Student: The target is a Phrappuccinovirus minor tail protein, possibly just one domain of it: MNWELVLTSTAIATVLSTVVAGWFARPKQKSEARKFDTDADLAVTDLNVRHAREEADRAQAAREEAERSRNACRQSLVRSLDLSDVILDAFERMIAVLRAGRLPTPDEIDEIVSETIVPTRRTVRELRP

The starting design is an 85-residue minibinder: SEIIEKMFEDLIKIVDRANPSNSPASFLEFQLAFLYFFASLSREAPDGKSADELKEKVKKFFEEVKKKANPAQQEFIEKVLKRLD

Predicted starting complex, target first:
């Protein structure tokens, strides 16, 4: 989760709310021209707050989608590494027989391969897009 | 033998297919095909062959696969070859 966008959105809203509140607490201006300028400034400020909120909402949605994609990719990678270790273990079992100076029997080969390939092939099918 | 040559050709096709994609699924397919090839070499060795002769034959084929492999496949093949020594 990316807290920077959430915190930025809240900070912008807080600052703008504080500015608006402080502005209303000011002594009333004596000029009608100043009052009209003040009302225009408030409208521009309100529009900017809405735009900032909309941008923050869009950024949050994009970030959440990226997070979901990243998590799916990470999960796929973890499954792949687990299966890769299983396959490597099968190689090591056959290699250990060779390092002991003998050939693996057909039964040994069949056992190692069937224990490895059947469950792994099913998972590879699931990982394909 | 004829069977070994066929399986080697199939393995190379899987290696070639994986090169542009580099996906976890294509890497696992490579590893399975490689294991299957190793198993087939091992089954064809027993008649009059020693473990040392099989090891040398395995090394020769694995070096040929490595020449066509991408870096991730090469790393896996090198790991297997190191353990074989």
């Amino acid at each position: 989760m990316n807290w920077e966008l959430v915190l930025t959105s809240t900070a912008i809203a807080t600052v703008l709310s504080t500015v608006v509140a402080g502005w209303f607490a000011r002594p009333k201006q004596k000029s009608e021209a100043r009052k009209f300028d003040t009302d225009a400034d408030l409208a521009v400020t309100d529009l900017n707050v809405r735009h900032a909120r909309e941008e923050a909402d869009r950024a949050q949605a994009a970030r959440e989608e990226a997070e979901r994609s990243r998590n799916a990719c990470r999960q796929s990678l973890v499954r792949s590494l687990d299966l890769s270790d299983v396959i490597l273990d099968a190689f090591e079992r056959m290699i250990a027989v060779l390092r002991a100076g003998r050939l693996p029997t057909p039964d040994e080969i069949d056992e190692i391969v069937s224990e490895t390939i059947v469950p792994t092939r099913r998972t590879v099918r699931e990982l394909r897009p | 033998s004829e069977i070994i040559e066929k399986m080697f050709e199939d393995l190379i096709k899987i290696v070639d297919r994986a090169n542009p994609s580099n996906s976890p699924a294509s890497f696992l397919e490579f590893q399975l095909a490689f294991l299957y090839f190793f198993a087939s070499l091992s089954r064809e060795a027993p008649d009059g062959k020693s473990a040392d002769e099989l090891k040398e034959k395995v090394k020769k084929f694995f070096e040929e696969v490595k020449k066509k492999a991408n870096p991730a496949q090469q790393e896996f093949i090198e790991k297997v070859l190191k353990r074989l020594d």

Where do they meet?

Tutor: The target offers a largely hydrophobic helical surface, including Ile87, Phe91, Met94, Ile95, Leu98, Ile109 and Ile117, with charged residues around it. The binder lays its second helix along this surface, supported by its third and fourth. All structures and binding effects here are computed, and nothing has been measured.

Student: What happens with binder leucine 28 to phenylalanine?

Tutor: Predicted binding is reduced. Leu28, in the second helix, nestles against target Ser80, Leu83, Ser84 and Val124. The ring trades Val124 for Leu127, while binder Gln31 loses its hydrogen bond to target Ser84. The extra bulk may disturb neighboring contacts.

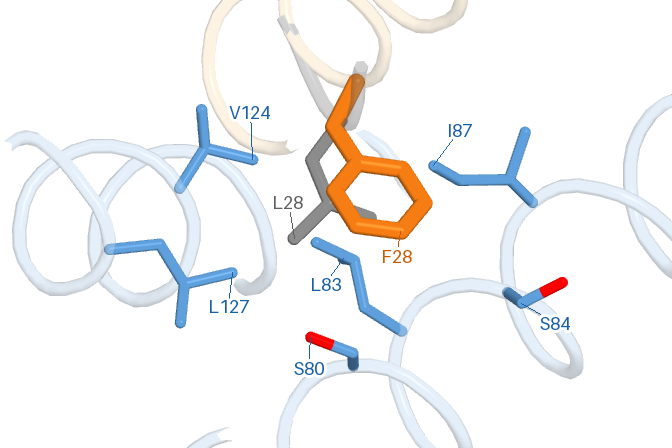
Leucine 28 to phenylalanine near target Leu83, Ser84, Val124 and Leu127, with the old side chain gray, the new orange and target residues blue. In every panel, a dashed line is a polar contact in that particular model; some don't hold up in repeat predictions, and the text doesn't count them.

Student: And phenylalanine 34 to glycine?

Tutor: This candidate comes out ahead in the prediction and becomes the baseline. Phe34, also in the second helix, rests against target Phe91. Glycine hardly reaches it, but binder Phe62 in the third helix now makes contact. Removing one ring may make room for another, despite glycine's usual cost to a helix.

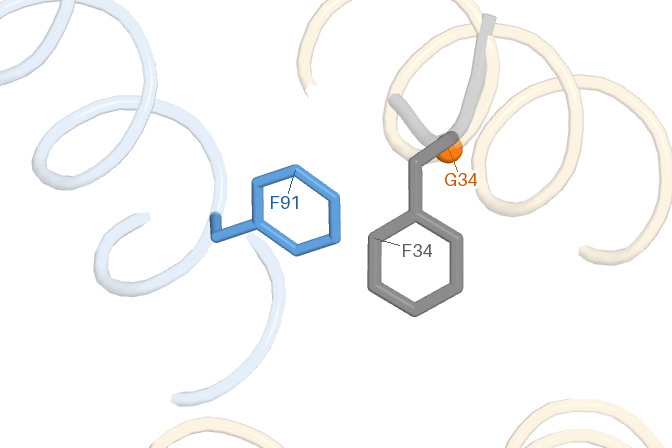
Phenylalanine 34 to glycine beside target Phe91.

Student: What about leucine 32 to tyrosine, leucine 35 to arginine and arginine 83 to isoleucine?

Tutor: Predicted affinity decreases sharply, and the binder cannot be placed reliably. In the baseline, Leu32 meets target Ile87 and Thr120, Leu35 meets Ala90, Phe91 and Thr116, and Arg83 meets Ile95 and Arg99. Burying a charge at 35 is a plausible problem, but the mutations cannot be separated.

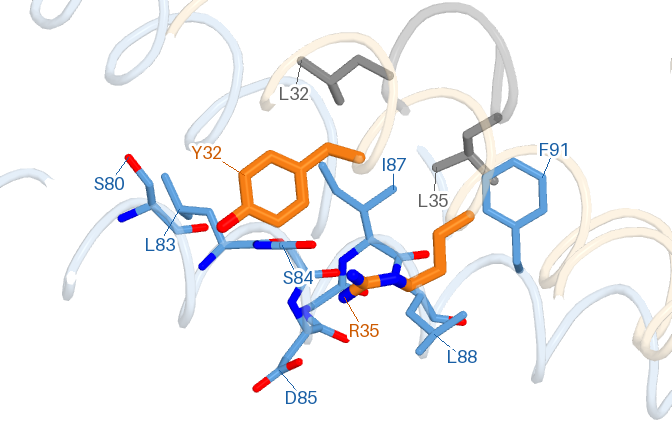
Leucine 35 to arginine and leucine 32 to tyrosine, overlaid on the baseline pose near target Ser84, Ile87 and Phe91.

Student: Suppose we combine proline 24 to glutamine, phenylalanine 27 to leucine and arginine 43 to isoleucine?

Tutor: That scores below the baseline. Binder positions 24 and 27 have little target contact before or after. Ile43 still lies against target Ile109 but cannot keep arginine's salt bridge to Asp110. Losing that charge pair could contribute, though it is not tested alone.

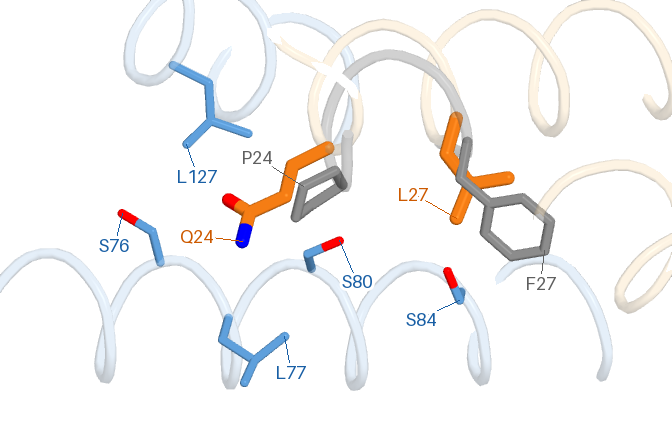
Proline 24 to glutamine and phenylalanine 27 to leucine near target Leu77, Ser80, Ser84 and Leu127.

Student: How about phenylalanine 27 to glutamine, serine 42 to histidine and aspartate 85 to glutamate?

Tutor: Together they fall far behind in the prediction. Gln27 loses a faint contact with target Ser84, His42 takes serine's place against target Ile109, and the binder's terminal residue loses its backbone hydrogen bond to target Arg99. Histidine might crowd its spot, but the cause is unresolved.

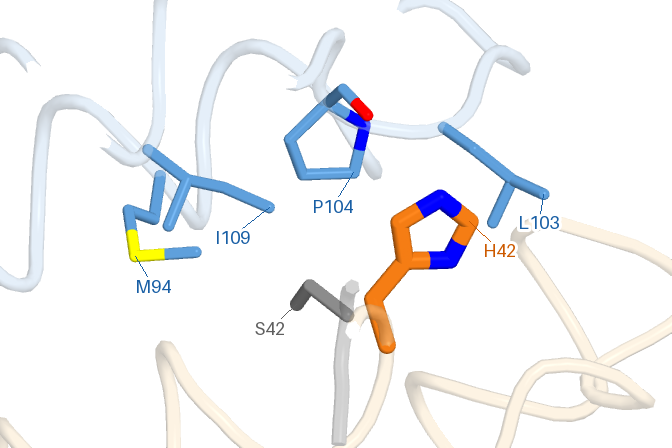
Serine 42 to histidine near target Met94, Leu103, Pro104 and Ile109.

Student: What does proline 46 to arginine do?

Tutor: Predicted binding is essentially unchanged, so the baseline stays. Either residue, at the end of the second helix, only grazes target Leu103, which probably leaves little to gain or lose.

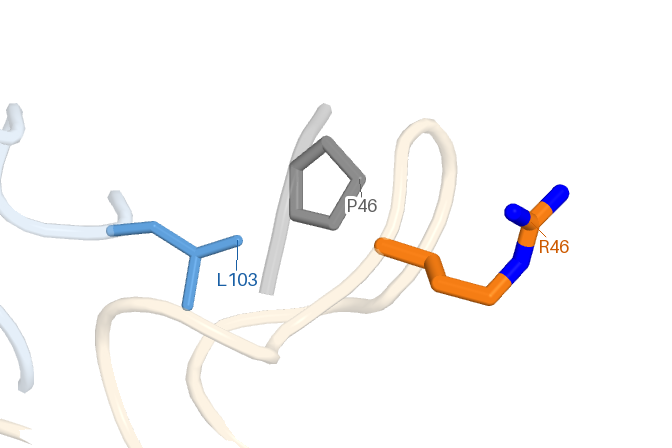
Proline 46 to arginine beside target Leu103.

Student: And glutamate 29 to aspartate?

Tutor: It scores level with the baseline and is not kept. Both acids form a salt bridge from the second helix to target Arg128, so the shorter reach appears sufficient.

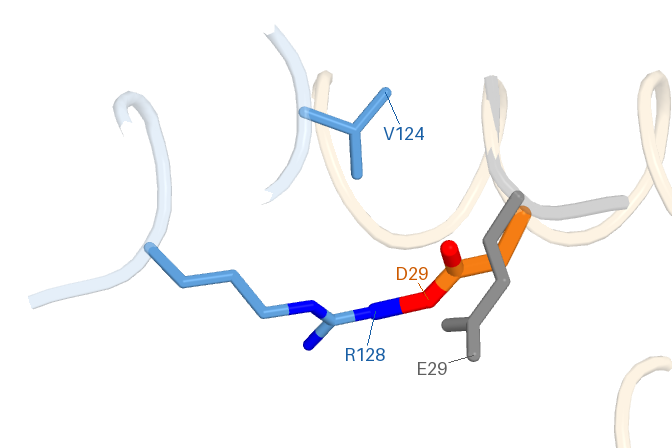
Glutamate 29 to aspartate near target Val124 and Arg128.

Student: Lysine 55 to isoleucine?

Tutor: Predicted affinity holds about steady. Lysine in the third helix just brushes target Leu98, and isoleucine sits against it more fully. That added hydrophobic contact does not displace the baseline.

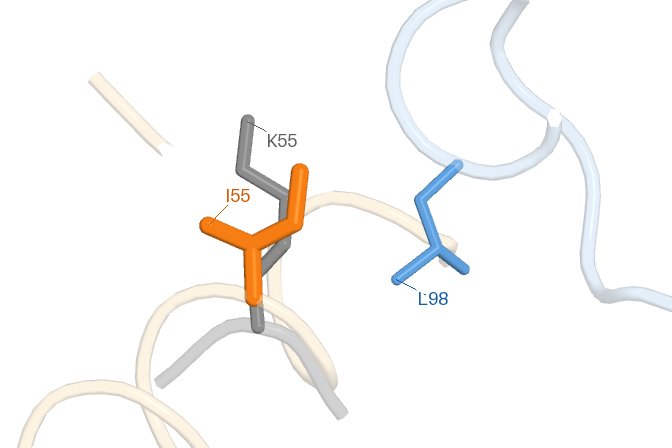
Lysine 55 to isoleucine beside target Leu98.

Student: What about phenylalanine 38 to leucine?

Tutor: Predicted binding is greatly reduced. From the second helix, Phe38 spans target Phe91, Met94, Ile95 and Leu98. Leucine reaches only Phe91 and Met94, and binder Asp85 loses its hydrogen bond to target Arg99. This broad nonpolar patch seems to need the larger side chain.

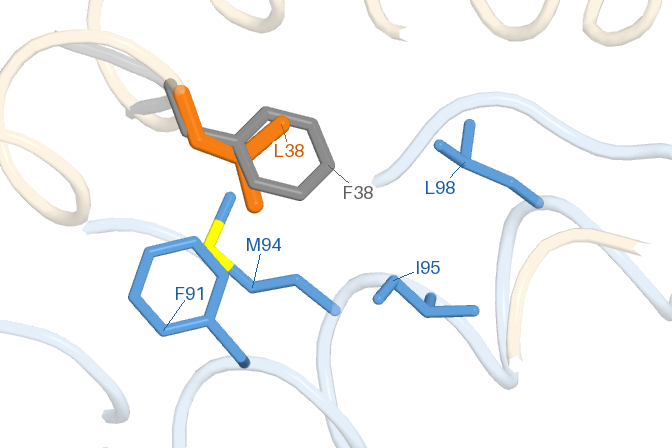
Phenylalanine 38 to leucine among target Phe91, Met94, Ile95 and Leu98.

Student: And serine 50 to threonine?

Tutor: The prediction is about the same, and serine stays. This binder loop position skims target Leu103 with or without the extra methyl group.

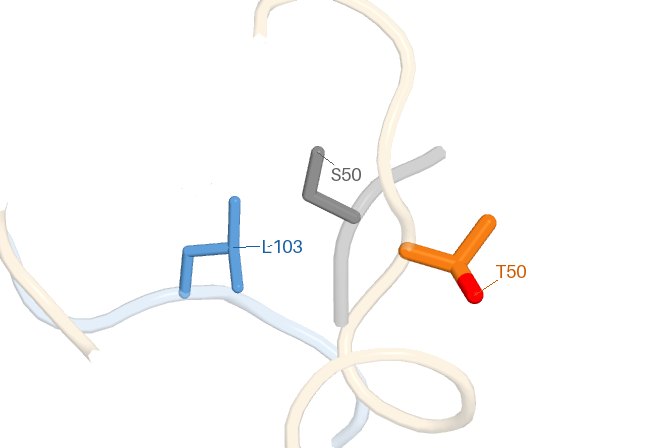
Serine 50 to threonine beside target Leu103.

Student: Take alanine 51 to isoleucine, leucine 54 to alanine and phenylalanine 62 to tryptophan.

Tutor: The candidate scores far below the baseline. All are in the third helix. Ile51 adds target Leu98 and Leu103 to alanine's contacts with Gly101 and Arg102, while Ala54 largely gives up leucine's hold on those same leucines. Trp62 still meets target Phe91. A gap at 54 or crowding from the larger residues could be responsible.

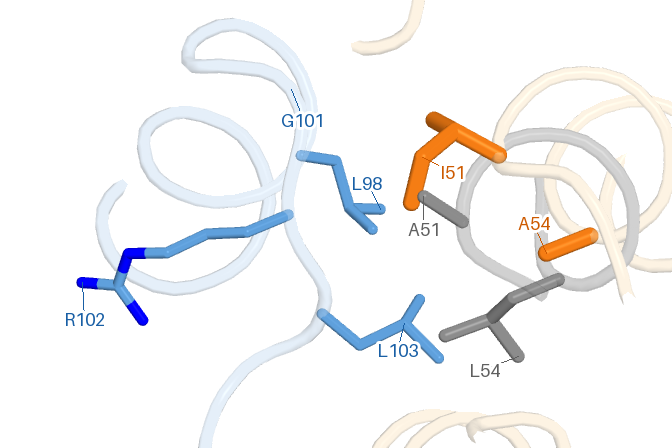
Alanine 51 to isoleucine and leucine 54 to alanine near target Leu98, Gly101, Arg102 and Leu103.

Student: How does proline 24 to lysine fare?

Tutor: It roughly ties the baseline in the prediction and is set aside. Proline lightly touches target Ser80, whereas lysine leans on Leu77, and binder Asn22 gains a hydrogen bond to the target's Leu127 backbone. This edge seems tolerant.

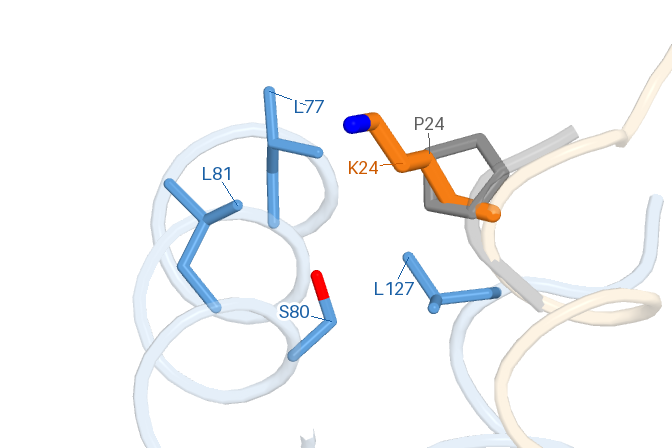
Proline 24 to lysine near target Leu77, Ser80 and Leu127.

Student: And alanine 51 to serine?

Tutor: Predicted affinity shows no real change, so alanine remains. Serine keeps the contacts with target Gly101 and Arg102 and adds a hydrogen bond to the Leu98 backbone. That bond may merely repay the cost of removing water from the hydroxyl.

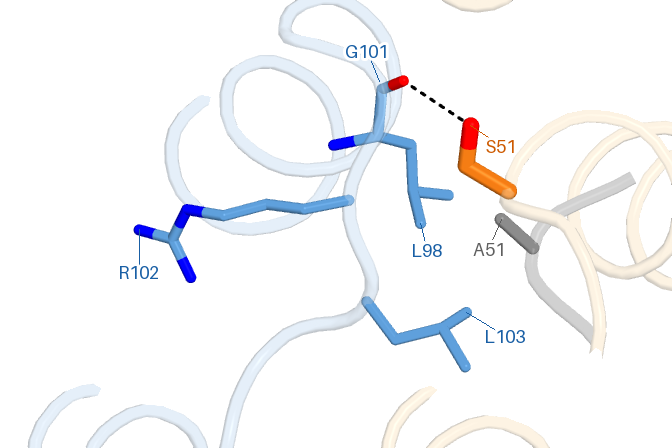
Alanine 51 to serine near target Leu98, Gly101 and Arg102.

Student: What of phenylalanine 27 to alanine, leucine 28 to glutamine and leucine 84 to proline?

Tutor: They come out behind in the prediction. Ala27 makes no lasting contact. Gln28 forms hydrogen bonds with target Ser80 and Ser84 but loses Val124. Pro84 loses target Ile95, and the backbone hydrogen bonds from binder Arg83 and Asp85 to target Arg99 disappear. Proline may distort the end of the fourth helix, though any of these mutations could contribute.

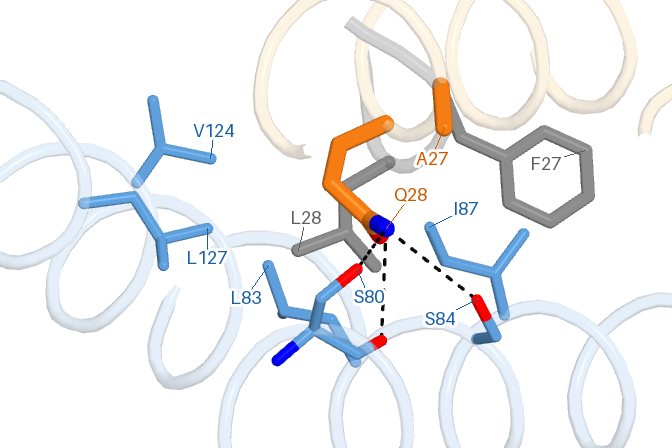
Leucine 28 to glutamine and phenylalanine 27 to alanine near target Ser80, Leu83, Ser84 and Val124.

Student: Arginine 83 to glutamate?

Tutor: Predicted binding stays about where it was, and arginine is retained. Glutamate keeps the contact with target Ile95, loses the hydrogen bond to Arg99 and sits near the similarly charged Glu92. Meanwhile, binder Tyr36 gains a hydrogen bond to target Arg121. These effects may offset each other.

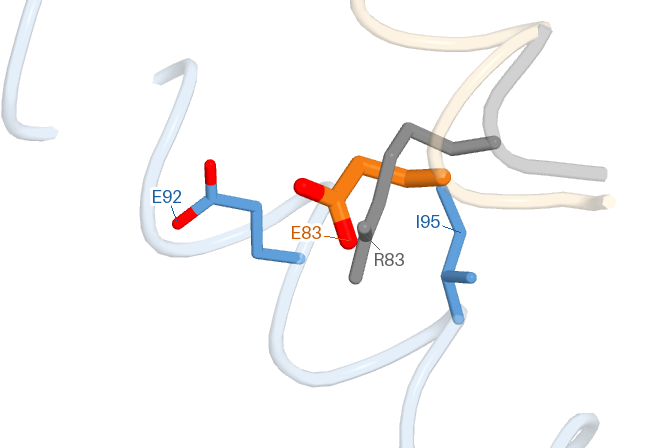
Arginine 83 to glutamate near target Glu92 and Ile95.

Student: What about alanine 25 to leucine, leucine 32 to phenylalanine and lysine 55 to arginine?

Tutor: Predicted affinity drops steeply. Leu25 gains contact with target Val124, Leu127 and Arg128, and Arg55 with Leu98. Phe32 keeps target Thr120 but swaps Ile87 for Ile117, which binder Tyr36 loses. Both candidates with a ring at 32 fare badly, suggesting limited room, although each carries other mutations.

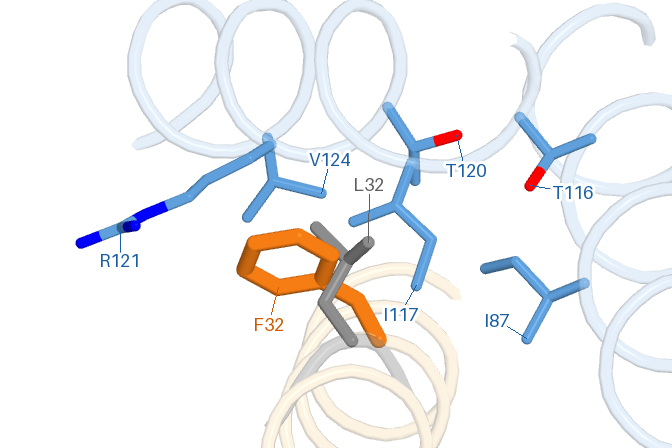
Leucine 32 to phenylalanine near target Ile87, Ile117 and Thr120.

Student: And leucine 11 to phenylalanine, alanine 39 to valine and proline 46 to arginine?

Tutor: Predicted binding is improved, making this the baseline. Binder position 11, in the first helix, has no lasting target contact either way, and Arg46 loses its slight touch on target Leu103. Val39 lightly meets target Met94, Ile109 and Val113, as alanine does, plus Ile112 and Ile117. Binder Leu35 also gains those last two while losing Thr116. Valine may fill this hydrophobic space better, or Phe11 may act through the binder's fold. Arg46 alone makes little difference, but the credit cannot be assigned.

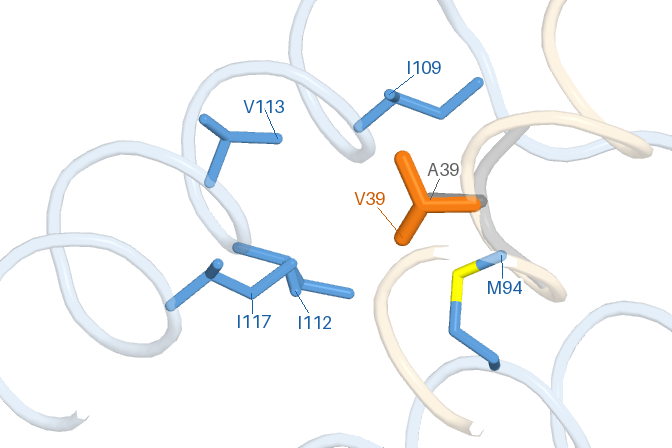
Alanine 39 to valine near target Met94, Ile109, Ile112, Val113 and Ile117.

Student: Which design is best overall?

Tutor: That one, with Phe11, Gly34, Val39 and Arg46. It comes out far ahead of the start in the prediction, with a confidently modelled interface: SEIIEKMFEDFIKIVDRANPSNSPASFLEFQLAGLYFFVSLSREARDGKSADELKEKVKKFFEEVKKKANPAQQEFIEKVLKRLD

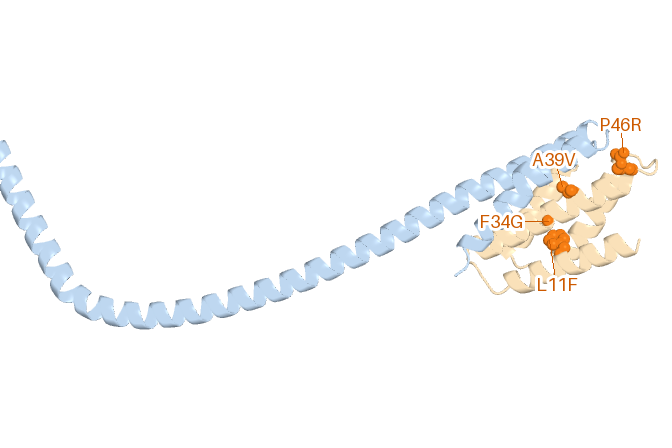
The final complex, with the target pale blue, the binder pale orange and side chains that differ from the start as orange spheres.

Student: So what does this target want from a binder?

Tutor: The predictions favor well-fitted hydrophobic side chains along the second helix. The clearest cases are binder Phe38, covering the target from Phe91 to Leu98, and Leu28, where a ring is worse. They also favor glycine over phenylalanine at 34, with binder Phe62, Phe76 and Val80 gathered around target Phe91. Support for leucines at 32, 35 and 54, valine at 39 and phenylalanine at 11 comes only from combined mutations.

At the edges, the favored design pairs an acid at 29 with target Arg128, Arg43 with target Asp110, and Gln31 with target Ser84, while its tail hydrogen-bonds to target Arg99. Binder positions 24, 46, 50, 51, 55 and 83 tolerate the single mutations tried, with no clear predicted gain. The predictions argue against shrinking 38 or enlarging 28 and, less certainly, against rings at 32, charge at 35 or proline at 84.